The target is a polymerase nucleotidyl transferase domain-containing protein from Cyanobacteriota.

Target sequence: MEGSCPPTTSTVAAIRRRKRDQRIVLLRQQASALLMDHPNAHLWLFGSWARGDWDAFSDVDLLAIAPSRGEANRLAEAVLEAGMADDVLALSDQEWQERRTGDDPYWRAIGRDALRLSQP

Starting nanobody, numbered sequentially along the chain: DVQLVESGGGLVQAGGSLRVSCAASGRTFSDYSMGWFRQAPGKEREFVAAILARNGATYYADSVKGRFTISRDSAKNTVYLQMNSLKPEDTAVYYCAAAGLTGRKFYFIPSVYDYWGQGTQVTVSS

Predicted starting complex, target first:
């Protein structure tokens, strides 16, 4: 018998967590490269990949955040041009802070789940 | 800042047509995705149609598909909603909205839109 040990079962949860972690590592590498041209800007992951309820067909949902809306729009365009995400929401820093702490249930849910992709 | 002003609402008989317009001022709206939403008395604001900034793609609520057409005229900074085959359930205040949307997933969510007009009343009589 091969090593006398049957293969240990992997849990679906463990496999899914590893796939999600690998995806997040890739996204952080892509964000790091892209943000070299966008000072004081940052990217956040939200949606099913951030929540963990993703499937094989889930889009990558990103927030492009910068000191001004114009700068955030330029980052969002760069994200789309690079093929990093299908959908991007662009906000200024102040708009992002206001939405995260405000009364809108849609933005409060995003604020709870969002994962920063840019690292110091 | 983007300022949005709707016009062209009114009273129309069922089966009729009406065109509402949304004039944008301040910035060039070609950088913004534009949406039409509507709100009937006692109901939540609901999505009607959108036209995306990046690729000009259009989207419609199922309830208006085939009857309504969204378009834009970038030279006039104006977005239009042509409404044909109108029904009494189309009666609502119609709102124009603008957002920095890119892509196909968020166009129907009111919370994503940063700028809103004051609305124009459309009333469809039976």
């Amino acid at each position: 018998m091969e090593g006398s040990c049957p293969p240990t079962t992997s849990t679906v949860a463990a496999i899914r967590r590893r796939k999600r972690d690998q995806r997040i590592v890739l996204l952080r590498q892509q964000a790091s490269a892209l943000l070299m041209d966008h000072p004081n800007a940052h990217l956040w992951l939200f949606g099913s990949w951030a929540r963990g309820d993703w499937d094989a067909f889930s889009d990558v949902d990103l927030l492009a955040i910068a000191p001004s809306r114009g700068e955030a729009n330029r980052l969002a365009e760069a994200v789309l041009e690079a093929g990093m995400a299908d959908d991007v929401l662009a906000l200024s820093d102040q708009e992002w802070q206001e939405r995260r702490t405000g009364d809108d249930p849609y933005w409060r849910a995003i604020g709870r789940d969002a994962l920063r992709l840019s690292q110091p | 800042d983007v300022q949005l002003v709707e016009s062209g609402g009114g009273l129309v008989q069922a089966g009729g047509s009406l065109r509402v317009s949304c004039a944008a001022s301040g910035r060039t709206f070609s950088d913004y995705s534009m949406g039409w939403f509507r709100q009937a008395p006692g109901k939540e604001r609901e999505f009607v149609a959108a036209i995306l900034a990046r690729n000009g793609a259009t989207y419609y609520a199922d309830s208006v598909k085939g009857r309504f057409t969204i378009s834009r005229d970038s030279a006039k900074n104006t977005v239009y909603l042509q409404m044909n085959s109108l029904k009494p359930e189309d009666t609502a205040v119609y709102y124009c909205a603008a957002a920095g949307l890119t892509g196909r997933k968020f166009y129907f969510i009111p919370s994503v839109y940063d700028y809103w007009g004051q609305g124009t009343q459309v009333t469809v009589s039976s």

All structures and binding outcomes here are computed predictions, and none has been measured.

## Design 1: R54L

Problem: Would R54L strengthen the binder's grip on the target?

Solution: No, predicted binding stays roughly where it was. In the binder's CDR2 loop, Arg54 lies against target Glu77 and Leu80 and forms a salt bridge with the glutamate. Leucine keeps only the packing against Glu77, while binder Leu101 gains contact with target Ala76 and Glu77, which may offset the loss. The starting design stays.

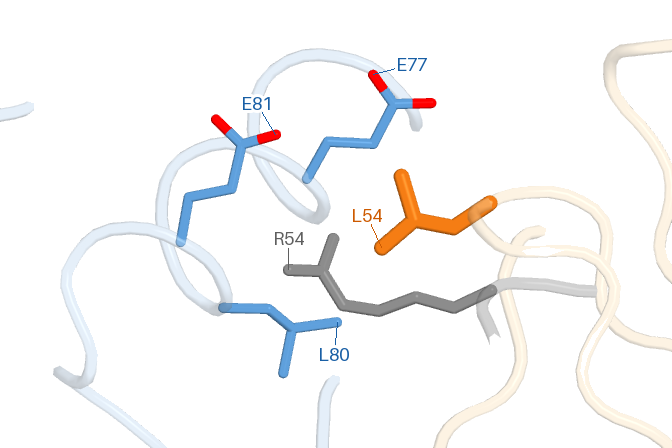
R54L beside target Glu77 and Leu80, with the old side chain in gray, the new one in orange and target residues in blue. Each close-up shows one of several predicted models, with close polar atoms joined by dashes; the description keeps to bonds found in a majority of the models.

## Design 2: V112A

Problem: Could V112A weaken the interaction with the target?

Solution: Yes, it is predicted to weaken it. Val112, in the binder's CDR3 loop, rests against target Leu89 and Tyr106. The alanine variant cannot be placed reliably, but a methyl group is probably too small to cover this hydrophobic patch. Valine stays.

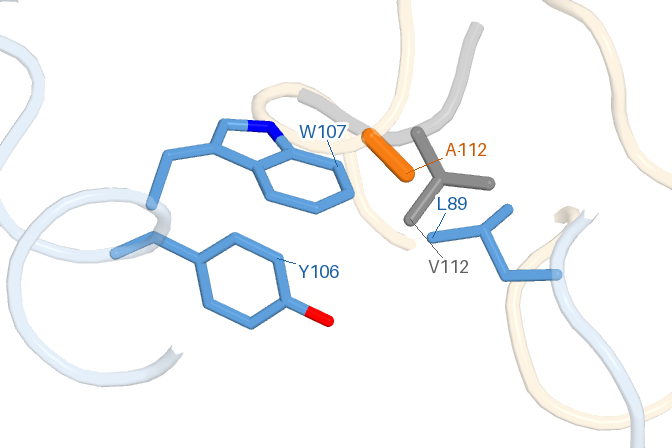
V112A with target Leu89, Tyr106 and Trp107.

## Design 3: S111F

Problem: What is the binding outcome of S111F?

Solution: A large predicted reduction. Ser111 in CDR3 hydrogen-bonds to target Asp104, touches Tyr106 and bonds through its backbone to Trp107. With phenylalanine, no dependable model of the complex emerges. Its side chain cannot donate a hydrogen bond, so it may leave the aspartate covered but unpartnered. The mutation is dropped.

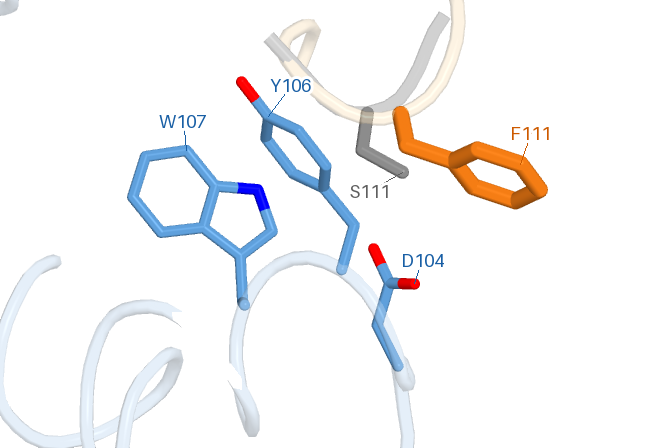
S111F with target Asp104, Tyr106 and Trp107.

## Design 4: R54H and S111L

Problem: Is it true that R54H with S111L would leave binding unaffected?

Solution: No, predicted binding drops sharply, and neither mutation is kept. The binder's placement is too uncertain to show what replaces the Arg54 salt bridge to target Glu77 or the Ser111 bond to target Asp104. Another nonpolar residue at 111 is a plausible cause, given Design 3, but His54 may share the blame.

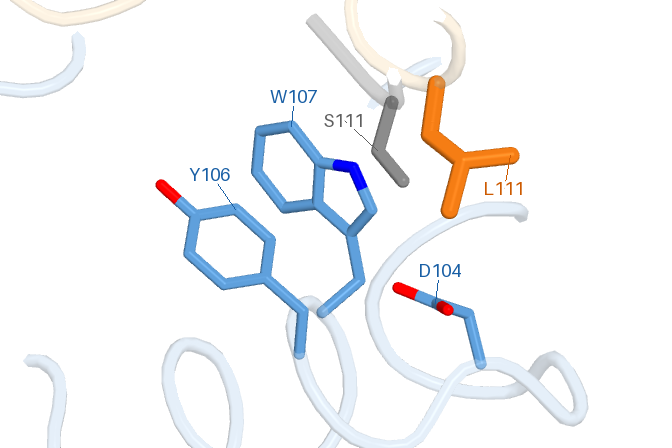
S111L with target Asp104, Tyr106 and Trp107.

## Design 5: T102Y and S111H

Problem: Does the variant with T102Y and S111H outperform the best design so far?

Solution: Yes, it is predicted to bind better. Thr102 in CDR3 offers only a hydrogen bond to the backbone of target Val88. Tyr102 bonds to that residue backbone to backbone, hydrogen-bonds to Asn73, and fits among helix residues Asn73, Ala76, Glu77 and Leu80 and strand residues Val88 and Ala90.

Binder His111 preserves the serine's contacts, including the bond to target Asp104, and adds packing against that aspartate. A larger residue thus seems acceptable here if it can hydrogen-bond. The tyrosine's broad contact suggests that it drives the gain, but the paired change cannot establish this. Both mutations carry forward.

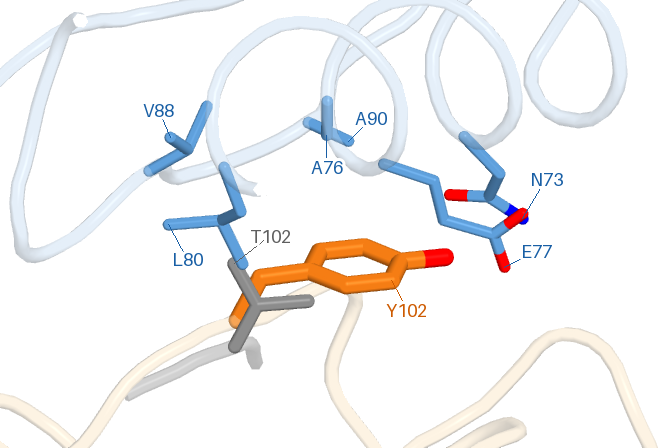
T102Y among target Asn73, Ala76, Glu77, Leu80, Val88 and Ala90.

## Design 6: V112I

Problem: Would V112I tighten the binder's hold on the target?

Solution: No, modelled binding is about the same. Isoleucine keeps valine's contacts with target Leu89 and Tyr106 and also reaches Trp107. Valine apparently supplies enough hydrophobic bulk already, and it is retained.

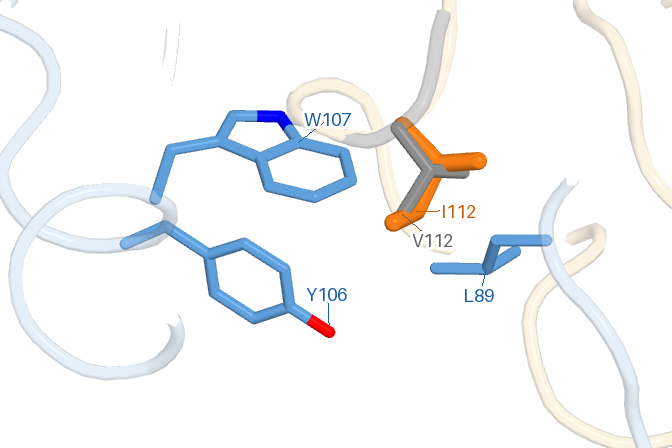
V112I with target Leu89, Tyr106 and Trp107.

## Design 7: A99V and G103N

Problem: Could A99V with G103N weaken the interaction?

Solution: Yes, the predicted weakening is large. In CDR3, residue 99 only grazes target Arg69 as either alanine or valine. Binder Gly103 brushes target Leu80, Asp86 and Asp87, whereas Asn103 presses against Asp87. Meanwhile, the backbone bonds from binder Gly100 to target Ala90 and from binder Tyr102 to target Val88 disappear, as does the tyrosine's packing against Val88. Either mutation may bend the loop away from the target strand, and both are discarded.

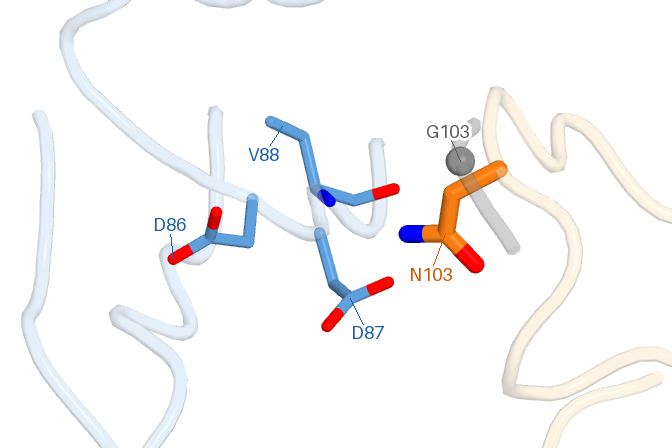
G103N with target Asp86, Asp87 and Val88.

## Design 8: D114Y

Problem: What does D114Y do to binding?

Solution: It brings a predicted improvement. Asp114 in CDR3 forms salt bridges with target Arg69 and Arg99 but sits near the like charge of Glu95. Tyrosine trades those bridges for packing against Leu91, Glu95, Arg99 and Trp107, plus a hydrogen bond to the Ala90 backbone.

Binder Tyr32 and Tyr115 now hydrogen-bond to target Glu95, and binder Asp31 meets target Arg69. Burying a ring and relieving the repulsion probably outweigh the lost salt bridges. Y114 is reached by this mutation alone, and it carries forward.

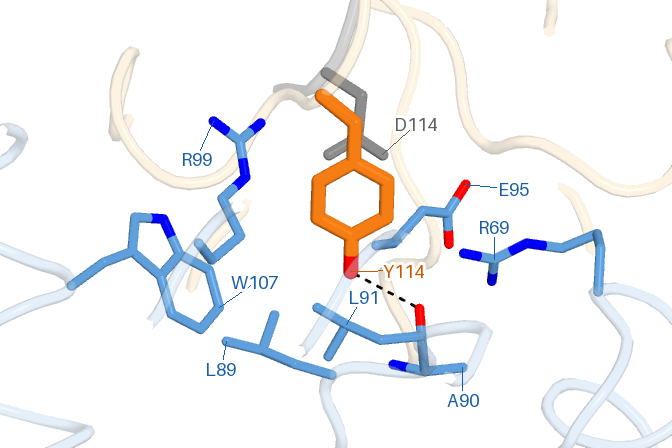
D114Y among target Arg69, Ala90, Leu91, Glu95, Arg99 and Trp107.

## Design 9: Y102L

Problem: Is it true that Y102L would leave binding unchanged?

Solution: No, binding is expected to drop. Leucine loses the tyrosine's bond to target Asn73 and its packing along the helix, and only skims Asp87, Val88 and Leu89. Binder Leu101 picks up target Asn73 and Ala76, but binder Asp31, Tyr32 and Gly100 lose their links to target Arg69, Glu95 and Ala90, respectively. Hydrophobicity alone seems insufficient at 102, so tyrosine stays.

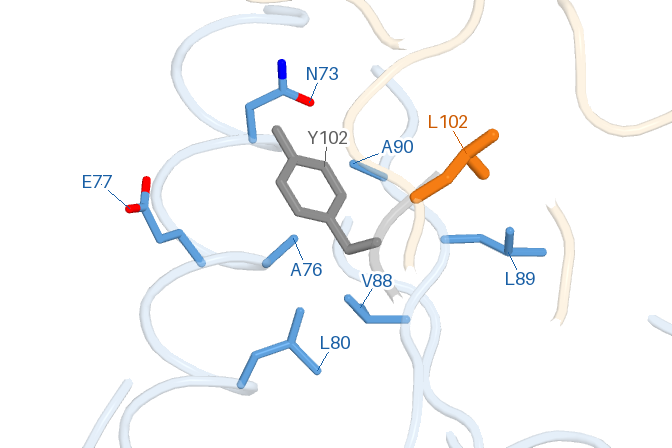
Y102L with target Asn73, Ala76, Glu77, Leu80 and Val88.

## Design 10: H111S and Y114D

Problem: Does the variant with H111S and Y114D bind better than the best design so far?

Solution: No, it underperforms in the prediction. Ser111 still bonds to target Asp104 but no longer packs against it. Asp114 regains its salt bridges at the cost of the ring's contacts and renewed repulsion from target Glu95. The supporting contacts gained by binder Asp31, Tyr32 and Tyr115 vanish too. Design 8 points to position 114 as the likely cause, leaving histidine's own value unresolved. Neither reversal is kept.

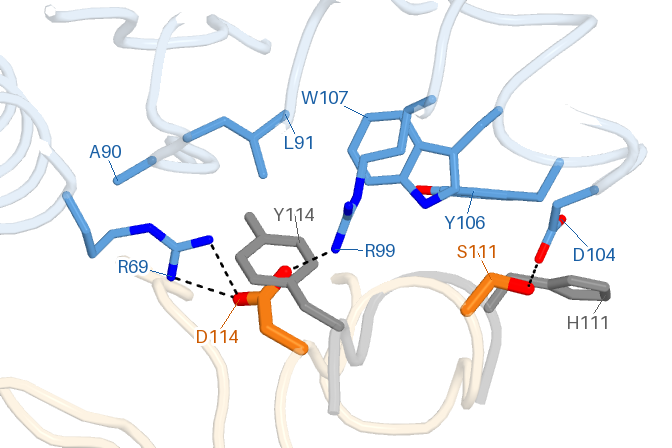
Y114D and H111S with target Arg69, Arg99, Asp104, Tyr106 and Trp107.

## Design 11: G100T

Problem: Would G100T strengthen the grip on the target?

Solution: No, the modelled grip weakens. Gly100 in CDR3 pairs backbone to backbone with target Ala90. Threonine bonds to that backbone through its side chain instead and touches Arg69 and Asn73. Binder Tyr32 switches its hydrogen bond from target Glu95 to Arg69, while binder Asp31 and Tyr114 lose their packing against Arg69 and Glu95, respectively. The added side chain appears to displace its neighbours, and glycine stays.

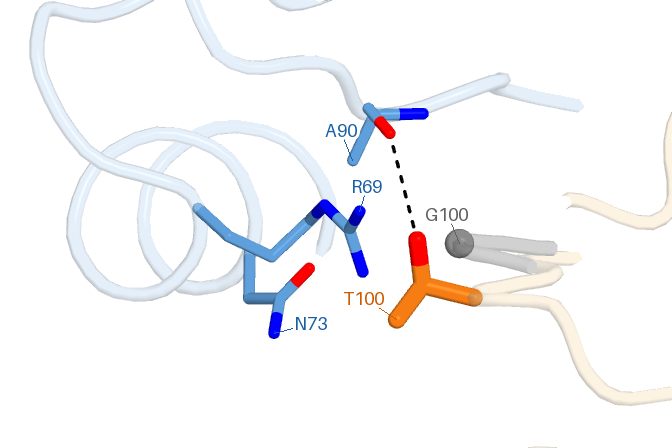
G100T with target Arg69, Asn73 and Ala90.

## Design 12: Y102H and Y113E

Problem: Could Y102H with Y113E weaken the interaction?

Solution: Yes, it is predicted to weaken it greatly, and no trustworthy bound arrangement is found. Histidine may fill the space between the target's helix and strand less well than Tyr102. Binder Tyr113 has only glancing contact with target Arg99, but it might support the shape of CDR3 in a way glutamate cannot. The effects cannot be separated, and both mutations are dropped.

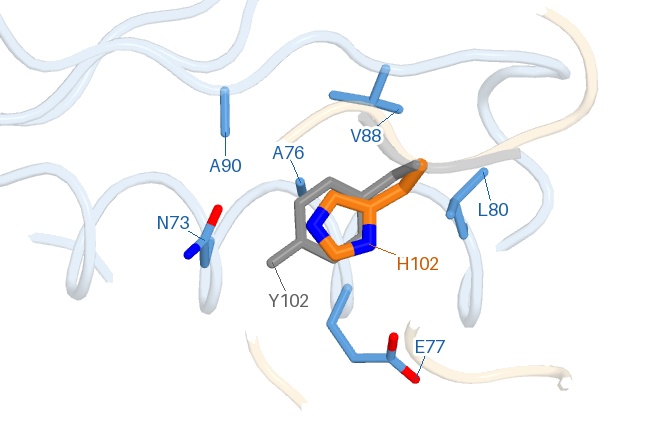
Y102H among target Asn73, Ala76, Glu77, Leu80, Val88 and Ala90.

## Design 13: R54K

Problem: What is the binding outcome of R54K?

Solution: No meaningful shift is predicted. In the best design so far, Arg54 contacts only target Leu80. Lysine exchanges this for packing and a salt bridge with Glu77. As in Design 1, that charge pair seems to matter little, perhaps because water competes for it. Lysine is not adopted.

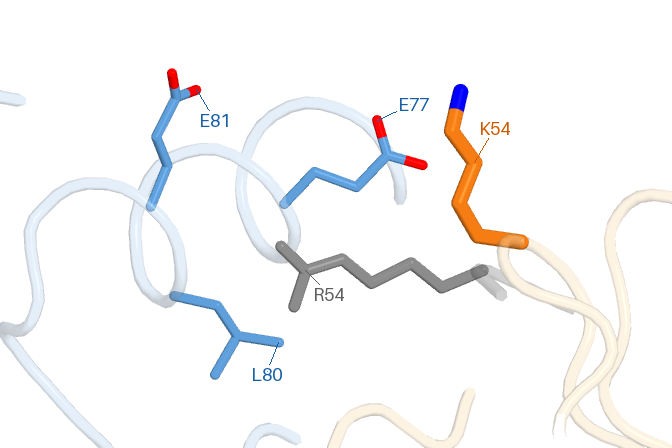
R54K with target Glu77, Leu80 and Glu81.

## Design 14: R54Y

Problem: Is it true that R54Y would leave binding unaffected?

Solution: No, predicted binding rises. Tyrosine leans on target Leu80 just as arginine does, while new packing appears between binder Lys105 and target Asp61, and between binder Tyr114 and target Ala90. A rigid ring may seat the binder better than arginine, lysine or leucine, though the local contacts alone do not explain the gain. The mutation carries forward.

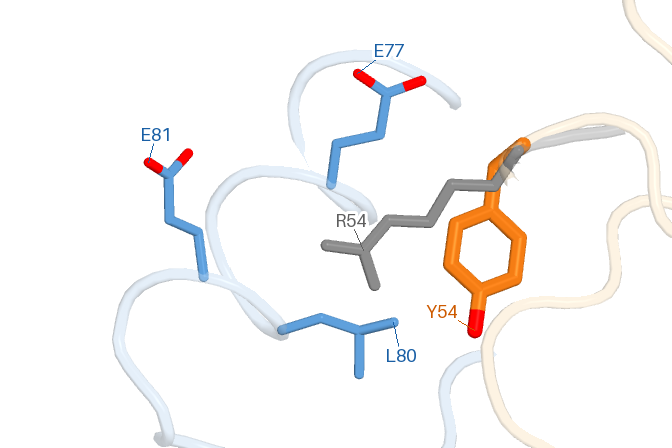
R54Y with target Glu77, Leu80 and Glu81.

## Design 15: F106Y

Problem: Does the F106Y variant outperform the best design so far?

Solution: No, they are predicted to perform alike. Either ring at this CDR3 position nestles against target Phe46, Asp61, Asp87 and Leu89. Tyrosine adds a hydrogen bond to Asp61, but binder Lys105 loses its packing there, so the changes may cancel. Phenylalanine stays.

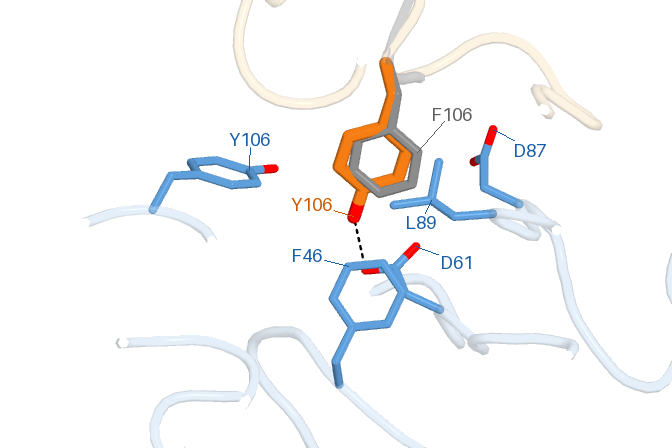
Binder mutation F106Y with target Phe46, Asp61, Asp87 and Leu89.

## The final design

The best design overall is Design 14, which carries R54Y, T102Y, S111H and D114Y. It is predicted to bind far better than the starting nanobody, and its interface is modelled with confidence.

Final sequence: DVQLVESGGGLVQAGGSLRVSCAASGRTFSDYSMGWFRQAPGKEREFVAAILAYNGATYYADSVKGRFTISRDSAKNTVYLQMNSLKPEDTAVYYCAAAGLYGRKFYFIPHVYYYWGQGTQVTVSS

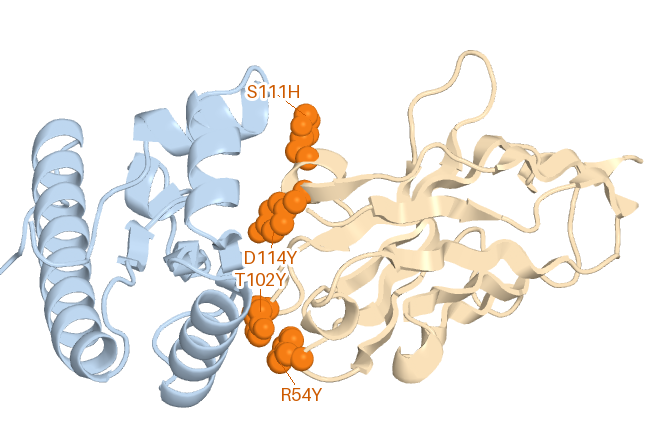
The final complex, with the target in pale blue, the binder in pale orange and side chains that differ from the start as orange spheres.

## What this target wants from a binder

The predictions favor a CDR3 whose backbone pairs with the target strand at Val88 and Ala90, anchored by tyrosines. Binder Tyr102 fills the space between that strand and the neighbouring helix, while Tyr114 covers target Leu91, Glu95, Arg99 and Trp107. In CDR2, they favor tyrosine at 54 against target Leu80.

Around these anchors, the models prefer a hydrogen-bond donor such as histidine or serine at binder position 111, valine or isoleucine at 112, and glycine at 100. Either phenylalanine or tyrosine serves at 106. Binder Lys105 supplies a salt bridge to target Asp61, though no mutation tests it.

The predictions disfavor bulky nonpolar residues at 111, smaller side chains at 102 or 112, aspartate at 114, and added bulk at 99 and 103 together. An extra salt bridge or hydrogen bond does not reliably improve predicted binding, and the designs modelled as losing the backbone pairing all fare worse.